Substitutions in a minibinder against a DUF3000 domain protein

The target was a DUF3000 domain-containing protein from Micrococcaceae.

Target sequence: MRLRLGNVNREQQQKPVPQAFRRALEELSRAKVRQELRIAEIPAPLRLAPYALALSGEVEQHSRSLHGQYGQEFAKTPLLEEHHSLATGRFVLLYDPASQDLWNGTFRVVTYIRARMEEDMGQDTMLSSVAWSWFEDALRGRQAGYHSAGGTATRVISESFGQMATDETSVDIELRVSWSPATEDLGAHLSAWADMVCTFAGLPPLPEGVEQLPLRRLS

Starting binder sequence: MYLIHVKGTLYRKLPDGGKEELKKVEMTILAEKKSEKEAIAFVLIGEDTEEVQKLEVEPTEIEFEEV

The predicted pose of the binder on its target:
């Protein structure tokens, strides 16, 4: 997947793209992200800022775990071509020269992560603190300086009933976090967000020597 | 820090310039700054669609509560 220049608001397609935003897109295109996270550019929400880029991300779970669960039959999972996401997310970069007072800067990053939590983790009253620490650690780990952070963690609790309910509760967490970058290397911010999504997906940290691919592929 | 309470209607923009009401939305968000745009961004970013650019939130109520 290759990253294009971000979609501008449709009413502003006639405007030249500001150099600051063009440079930000170039930084994003060079961001290094883990291979487990698939990122795609999606059209940005309208009316949030004169200039925006939106990305979606997904960490997939492979369905082979279903075959190993029972061990006694080689019947294919019901021909599931479906993917099961361990985590999904969105990363939106906003640029607005007129928003200095609101953002303490001209750029804003708005993010979303949804992930399935382990069974009892969702009952933990510290879950919000853990999620926030993962956010802070990810940005620190990429030297992505920031300020004016805010957000909300939402638990989504689902219970199943009936014959197949061996674990009655599943818990997803939705994390919405926004911040103002304090550094010009916006690629580091995207890399940090990618690390967050992978952490929420339950992936271990990368071992030493494992390469990350640039967001933009040169062939 | 603020709690931002948002109520509104989510619409999908149609190719002919009209719009289609999809649902009522309500969300509470903790944020460092008062910002209607950021509250709207948080509503939109969670919608399960690849056509987010066609979505629009028309807020009917936005309240800020300092905490």
């Amino acid at each position: 997947m290759r990253l294009r220049l971000g979609n501008v608001n449709r009413e502003q397609q006639q405007k030249p793209v500001p150099q600051a935003f063009r440079r930000a897109l170039e930084e994003l295109s060079r961001a290094k992200v883990r291979q487990e996270l698939r990122i795609a550019e999606i059209p940005a929400p309208l009316r949030l800022a004169p200039y925006a880029l939106a990305l979606s991300g997904e960490v997939e779970q492979h369905s082979r775990s279903l075959h190993g669960q029972y061990g006694q039959e080689f019947a294919k999972t019901p021909l599931l071509e479906e993917h099961h996401s361990l985590a999904t997310g969105r990363f939106v970069l906003l640029y607005d020269p007129a928003s200095q007072d609101l953002w303490n800067g001209t750029f804003r990053v708005v993010t979303y992560i949804r992930a399935r939590m382990e069974e009892d983790m969702g009952q933990d009253t510290m879950l919000s603190s853990v999620a926030w620490s993962w956010f802070e650690d990810a940005l620190r780990g990429r030297q992505a300086g920031y300020h004016s952070a805010g957000g909300t963690a939402t638990r989504v609790i689902s219970e199943s009933f009936g014959q197949m309910a061996t674990d009655e509760t599943s818990v997803d967490i939705e994390l919405r976090v926004s911040w103002s970058p304090a550094t010009e290397d916006l690629g580091a911010h995207l890399s940090a967000w990618a690390d967050m999504v992978c952490t929420f997906a339950g992936l271990p940290p990368l071992p030493e020597g494992v390469e990350q691919l640039p967001l933009r592929r040169l062939s | 820090m603020y709690l931002i309470h948002v109520k509104g209607t989510l619409y999908r923009k149609l190719p002919d310039g009209g719009k289609e009401e999809l649902k009522k939305v309500e969300m509470t968000i903790l944020a460092e700054k008062k910002s209607e745009k950021e509250a709207i961004a948080f509503v939109l970013i969670g919608e399960d669609t690849e056509e987010v650019q066609k979505l629009e939130v028309e807020p009917t109520e936005i309240e800020f509560e300092e905490v």

All structures and outcomes described here were predicted by computation, and none was measured in an experiment.

Variant 1. Glu32Ile replaced an acidic loop residue of the binder with a branched hydrophobic one. The partners of Glu32 were unknown, because the starting design could not be placed reliably on the target. The calculation disfavored the substitution. The variant had no reliable placement either, so no contact could explain the result.

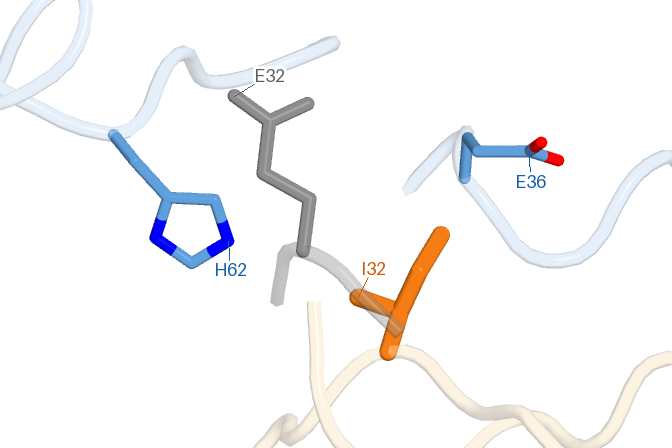
Glu32Ile near target Glu36 and His62, with the old binder laid onto the new pose; in the close-ups the old side chain is gray, the new one orange and target residues blue. The close-ups each come from a single predicted structure, whose polar contacts are dashed; the discussion ignores those that don't recur across predictions.

Variant 2. Gln53Glu put a negative charge on a binder loop residue whose contacts were likewise undefined. The calculation was indifferent to it, and the starting design remained the parent sequence. Trading the amide for a carboxylate of similar size left the binding mode unresolved.

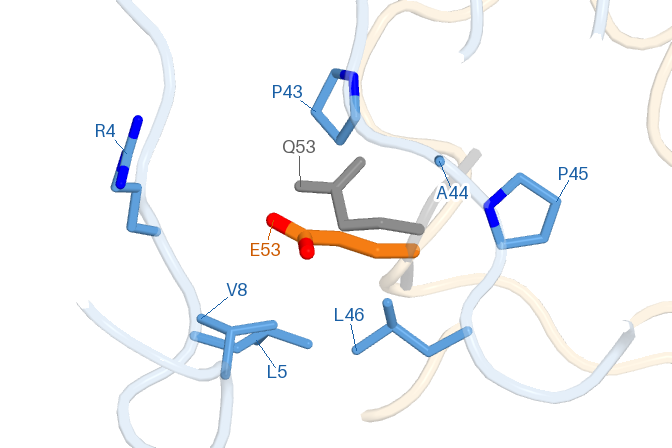
Gln53Glu with target Arg4, Leu5, Val8 and Pro43 through Leu46.

Variant 3. Glu32Asn + Glu47Thr exchanged two loop glutamates, neither with an assignable partner, for neutral polar residues. The pair came out about level with the parent sequence and was not kept. Removing the two charges did not settle where the binder sat.

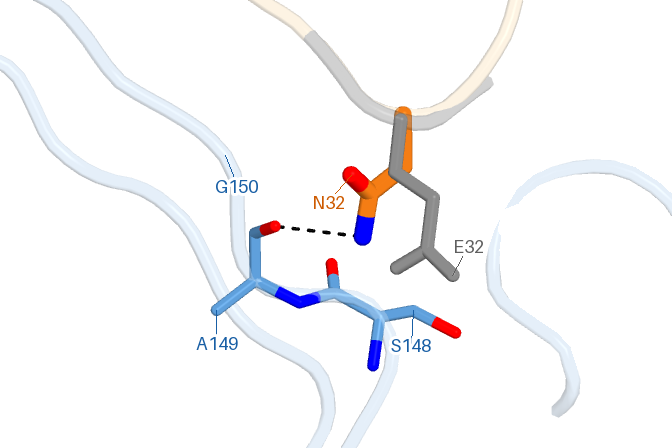
Glu32Asn with target Ser148, Ala149 and Gly150.

Variant 4. Gly46Pro + Glu50Lys put a proline in the binder's first helix and reversed a charge in the following loop, again at positions without established contacts. This combination was disfavored, and its placement stayed uncertain. Proline lacks a backbone amide hydrogen and may have disturbed the helix, but its effect could not be separated from the charge reversal.

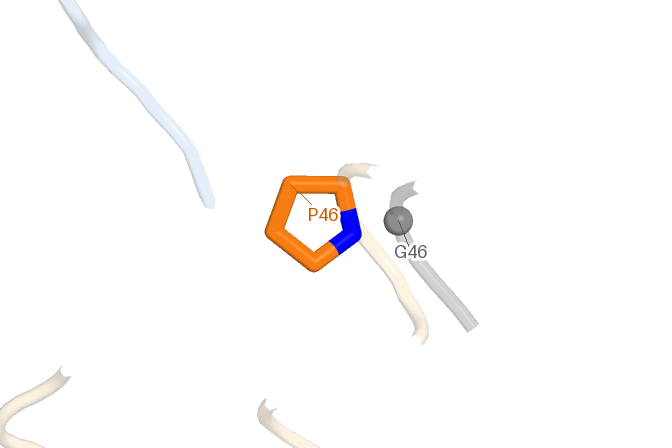
Gly46Pro, with the old binder laid onto the new pose and no target residue near enough to draw.

Variant 5. Ile45Val shortened a side chain in the first helix by one carbon; Ile45 had no dependable contacts to compare. The calculation favored the variant, which became the parent sequence. The binder now took a defined position, with Val45 resting against target Val110, Thr111 and Tyr112 and its backbone hydrogen bonded to target Arg90. A compact hydrophobic group plausibly suited this strand surface, although the contacts did not explain why valine did better than isoleucine in this background.

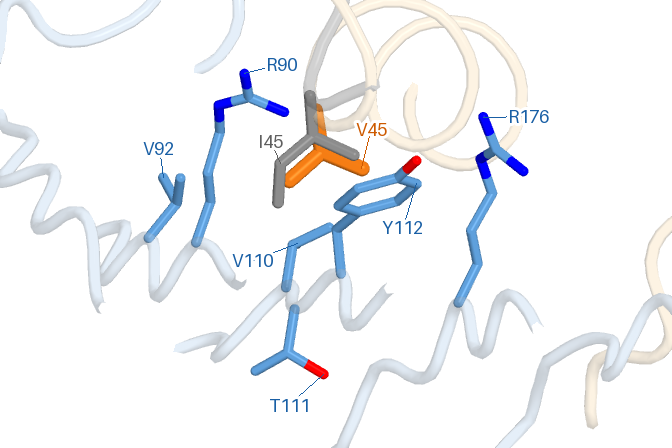
Ile45Val with target Arg90, Val92, Val110, Thr111, Tyr112 and Arg176.

Variant 6. Gly46Ser + Gln53Arg changed a helix residue and a loop residue. Gly46 had only grazed target Arg90, Tyr112 and Arg176, while Gln53 had lain against target Leu46. The pair was strongly favored, and both substitutions were carried forward. Ser46 contacted target Tyr112 and hydrogen bonded to Arg176. Arg53 kept target Leu46, added Pro43 and hydrogen bonded to the backbone of Ala44. Elsewhere, binder Ile29 reached target Arg176, and binder Val45 and Thr49 made new contacts with target Arg90, while binder Lys33 and Lys37 gave up polar interactions, including a salt bridge from Lys37 to target Asp96. Each new side chain combined packing with a hydrogen bond, which probably outweighed those losses, but neither could be credited alone.

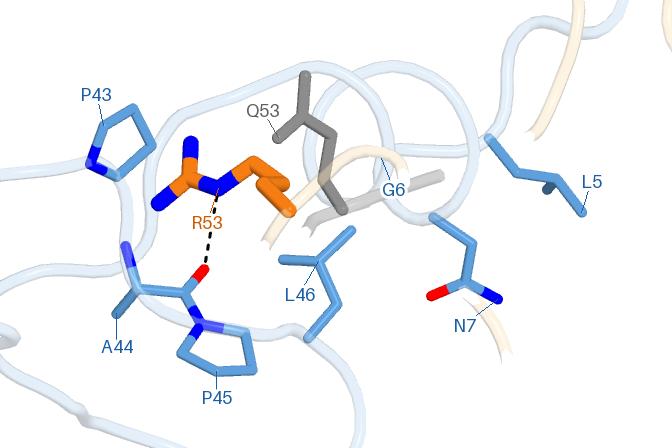
Gln53Arg with target Leu5 through Asn7 and Pro43 through Leu46.

Variant 7. Lys33Ser + Glu38Asp shortened two side chains. Loop residue Lys33 had touched target Leu102 and hydrogen bonded to the backbone of Asp101, and helix residue Glu38 had formed a salt bridge with target Arg108 and a hydrogen bond with Ser178. The calculation disfavored the pair. Asp38 nevertheless retained both interactions, and Ser33 still touched target Leu102, now bonding to its backbone. Binder Lys37 moved from target Leu48 to Asp96 and Leu102, and binder Ile29 lost target Arg176. The shorter side chains may have required a less suitable seating of the helix, though the contacts gave no clear cause.

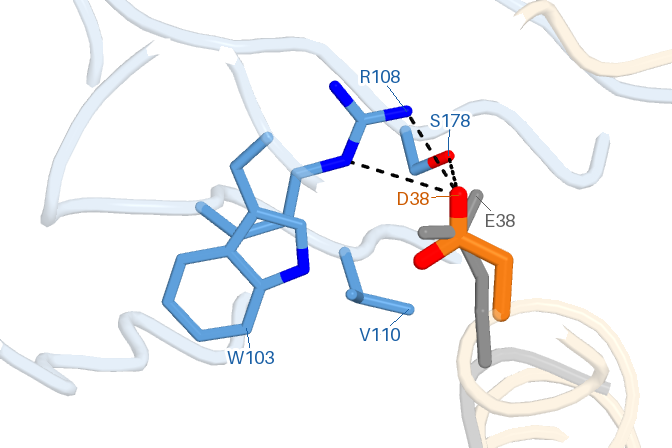
Glu38Asp with target Trp103, Arg108, Val110 and Ser178.

Variant 8. Phe42Arg + Glu56Ser altered the first helix and the third strand. Phe42 had lain across target Val110, Arg176, Val177 and Ser178, and Glu56 had made a salt bridge with target Arg47. The variant was disfavored relative to the parent sequence. The binder adopted another pose, in which Arg42 sat against the like-charged target Arg176 and Ser56 had no consistent partner. Lost aromatic packing, charge repulsion and the missing salt bridge could all have contributed.

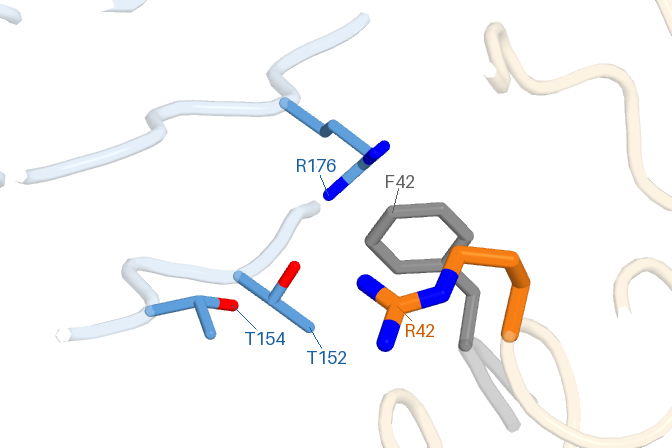
Phe42Arg with target Thr152, Thr154 and Arg176, the old binder laid onto the new pose.

Variant 9. Met27Glu + Ala41Tyr added charge to the second strand and bulk to the first helix. Met27 had leaned on target Arg176, and Ala41 on target Leu48 and Val110. These substitutions were strongly disfavored by the calculation. In the altered pose, Glu27 paired with target Arg108 and Ser178, the former partners of binder Glu38, and Tyr41 met target Thr152. The tyrosine may have been too large for the alanine's space, or the new carboxylate may have drawn the binder out of register. A new salt bridge was thus no guarantee of a better design.

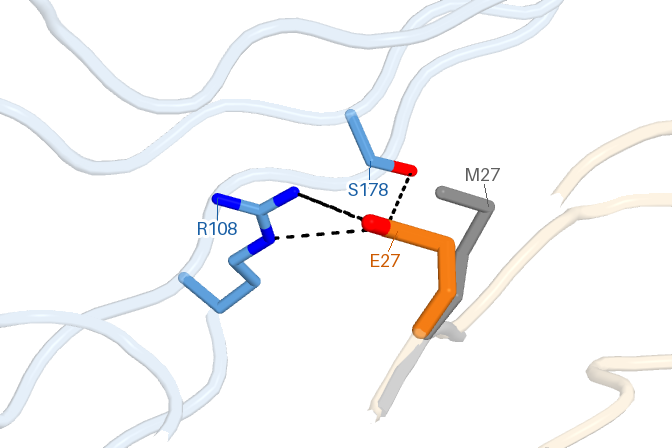
Met27Glu with target Arg108 and Ser178, the old binder laid onto the new pose.

Variant 10. Thr28Ser + Ser46Phe trimmed a second-strand residue and enlarged a helix residue. Thr28 had made only marginal contact with target Thr152, whereas Ser46 had engaged target Tyr112 and hydrogen bonded to Arg176. The calculation strongly disfavored the pair, and the binder could no longer be placed with confidence. Phenylalanine removed the hydroxyl and probably crowded a close approach to the target, although a contribution from Thr28Ser was not excluded.

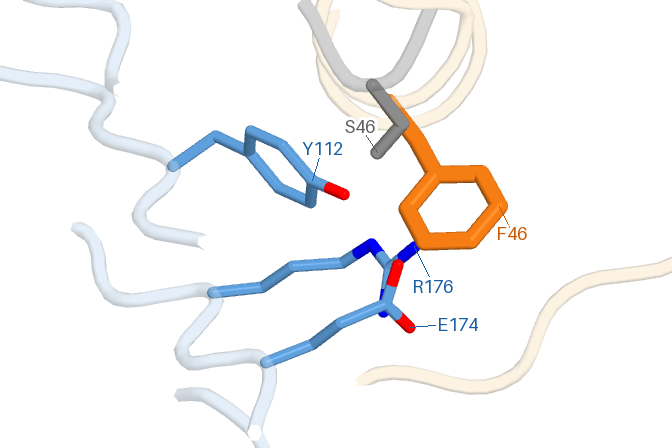
Ser46Phe with target Tyr112, Glu174 and Arg176, the variant laid onto the earlier design's pose.

Variant 11. Ile40Tyr + Val45Leu changed two hydrophobic residues of the first helix. Ile40 had just brushed target Leu48, and Val45 had sat against target Arg90, Val92 and Tyr112. The parent sequence was favored over this variant by a wide margin. The binder shifted, leaving Tyr40 without a stable contact and Leu45 only skimming target Thr152. Leucine branches farther from the backbone than valine or isoleucine and may have fitted the site poorly, but the tyrosine could also have been responsible.

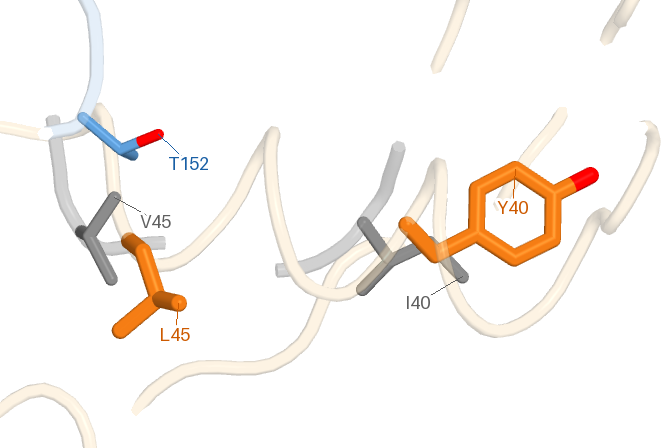
Ile40Tyr + Val45Leu with target Thr152, the old binder laid onto the new pose.

Variant 12. Lys13Met + Glu47Leu made two charged residues hydrophobic. Lys13, in the first strand, had scarcely reached target Leu46, and loop residue Glu47 had hydrogen bonded to target Arg90 through its backbone. Neither design was clearly favored, so the parent sequence stood. Met13 had no persistent contact, and Leu47 preserved the backbone bond. Binder Val45 gained target Val110, while binder Ile29 lost target Arg176. The two replaced side chains had probably contributed little to the interface.

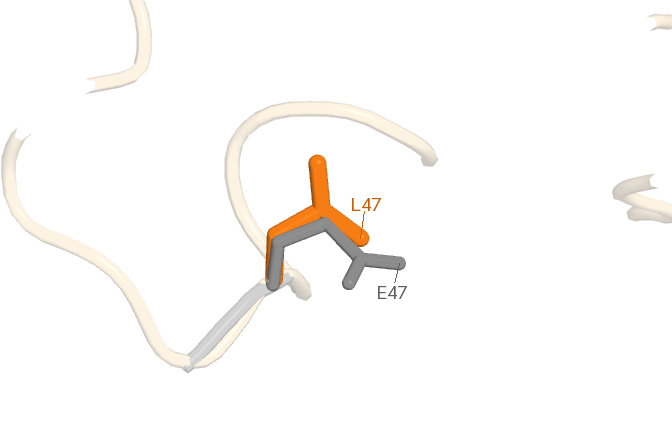
Glu47Leu, with no target residue near enough to draw.

Variant 13. Lys33Ile + Val45Ile removed a loop charge and restored the starting residue at position 45. Lys33 had contacted target Leu102 and the Asp101 backbone, and Val45 had contacted target Arg90, Val92 and Tyr112. The calculation strongly favored this variant, and it became the parent sequence. Ile33 nestled against target Leu102 and Arg108, and Ile45 covered target Arg90, Val110, Thr111 and Tyr112. Binder Met1, Glu38 and Glu50 gained contacts with target Gly150, Val110 and Ser56, respectively, while binder Ile29, Glu32 and Ala41 lost some. Better nonpolar packing was a likely reason. Since valine had been preferred at position 45 in variant 5, either Ile33 supplied the gain or the preference at 45 depended on the surrounding substitutions.

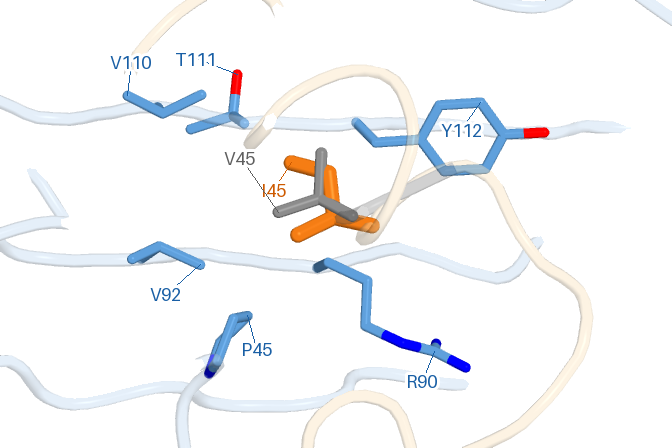
Val45Ile with target Pro45, Arg90, Val92, Val110, Thr111 and Tyr112.

Variant 14. Glu47Trp placed a large aromatic ring at a loop position that had only light contact with target Arg90 in the parent sequence. It was strongly disfavored. Trp47 itself still only grazed target Arg90, but binder Met1 lost target Gly150, and binder Glu50 lost both its contact with target Ile42 and its hydrogen bond to Ser56. Threonine and leucine had been tolerated here in earlier paired substitutions, which suggested that the ring's bulk, more than the loss of charge, disturbed the loop.

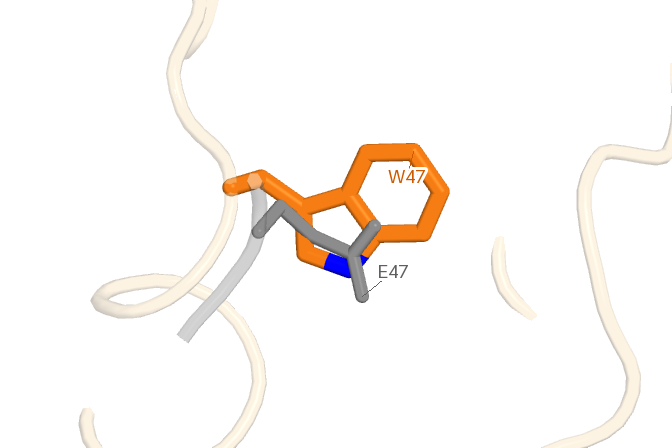
Glu47Trp, with no target residue close enough to be shown.

Variant 15. Met1Ile + Ile33Trp changed the binder's first residue, which had touched target Gly150, and the loop residue lying against target Leu102 and Arg108. The calculation disfavored the pair heavily and gave no trustworthy placement. Tryptophan may have overfilled the space that isoleucine occupied, though the substitution at position 1 was not tested separately.

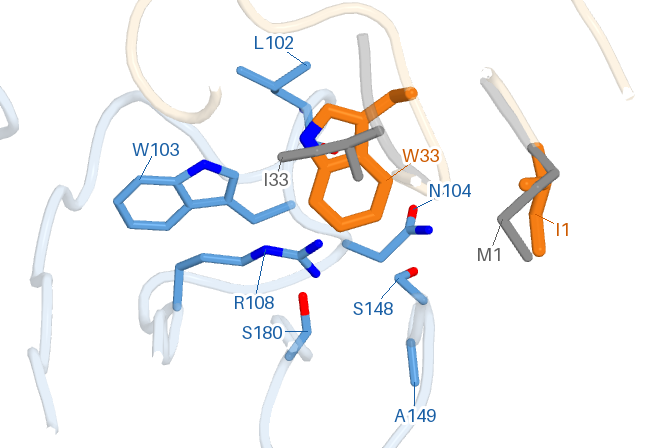
Met1Ile + Ile33Trp with target Leu102, Trp103, Asn104, Arg108, Ser148 and Ala149, the variant laid onto the earlier design's pose.

The best design overall was variant 13, which was strongly favored over the start and had a confidently predicted interface. Because position 45 had returned to isoleucine, its net substitutions were Lys33Ile + Gly46Ser + Gln53Arg.

Final binder sequence: MYLIHVKGTLYRKLPDGGKEELKKVEMTILAEIKSEKEAIAFVLISEDTEEVRKLEVEPTEIEFEEV

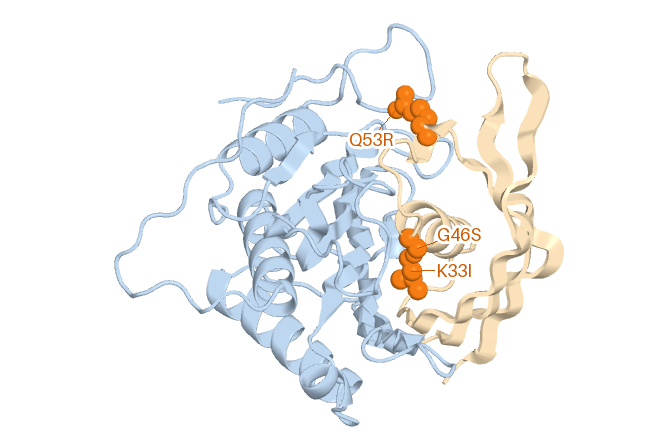
The final complex, with the target pale blue, the binder pale orange and the side chains that differ from the start as orange spheres.

Against this target, the predictions favored a binder whose first helix lay across the target's strands with closely matched side chains. That meant aromatic Phe42 against target Val110 and Arg176 through Ser178, and isoleucine or valine at position 45 against target Arg90 and Tyr112. Small residues accompanied them: Ala41 beside target Leu48, and Ser46 offering a hydrogen bond to target Arg176. Binder Glu38 supplied an acidic partner for target Arg108 and Ser178.

Around the helix, the favored design set a medium-sized hydrophobic residue, Ile33, against target Leu102, and a long hydrogen bond donor, Arg53, along the target loop from Pro43 to Leu46. Binder Met27 lay against target Arg176, and binder Glu50 engaged target Ile42 and Ser56. Backbone hydrogen bonds tied binder Leu30 to target Gly151 and Thr152, and binder Thr49 to target Arg90.

The predictions argued most directly against tryptophan at binder position 47. They also disfavored variants carrying large aromatics at 33, 40, 41 or 46, a positive charge at 42, a negative charge at 27, leucine at 45, proline at 46, or shortened polar side chains at 33 and 38. Those substitutions were all made in pairs, so the case against each one alone remained an inference.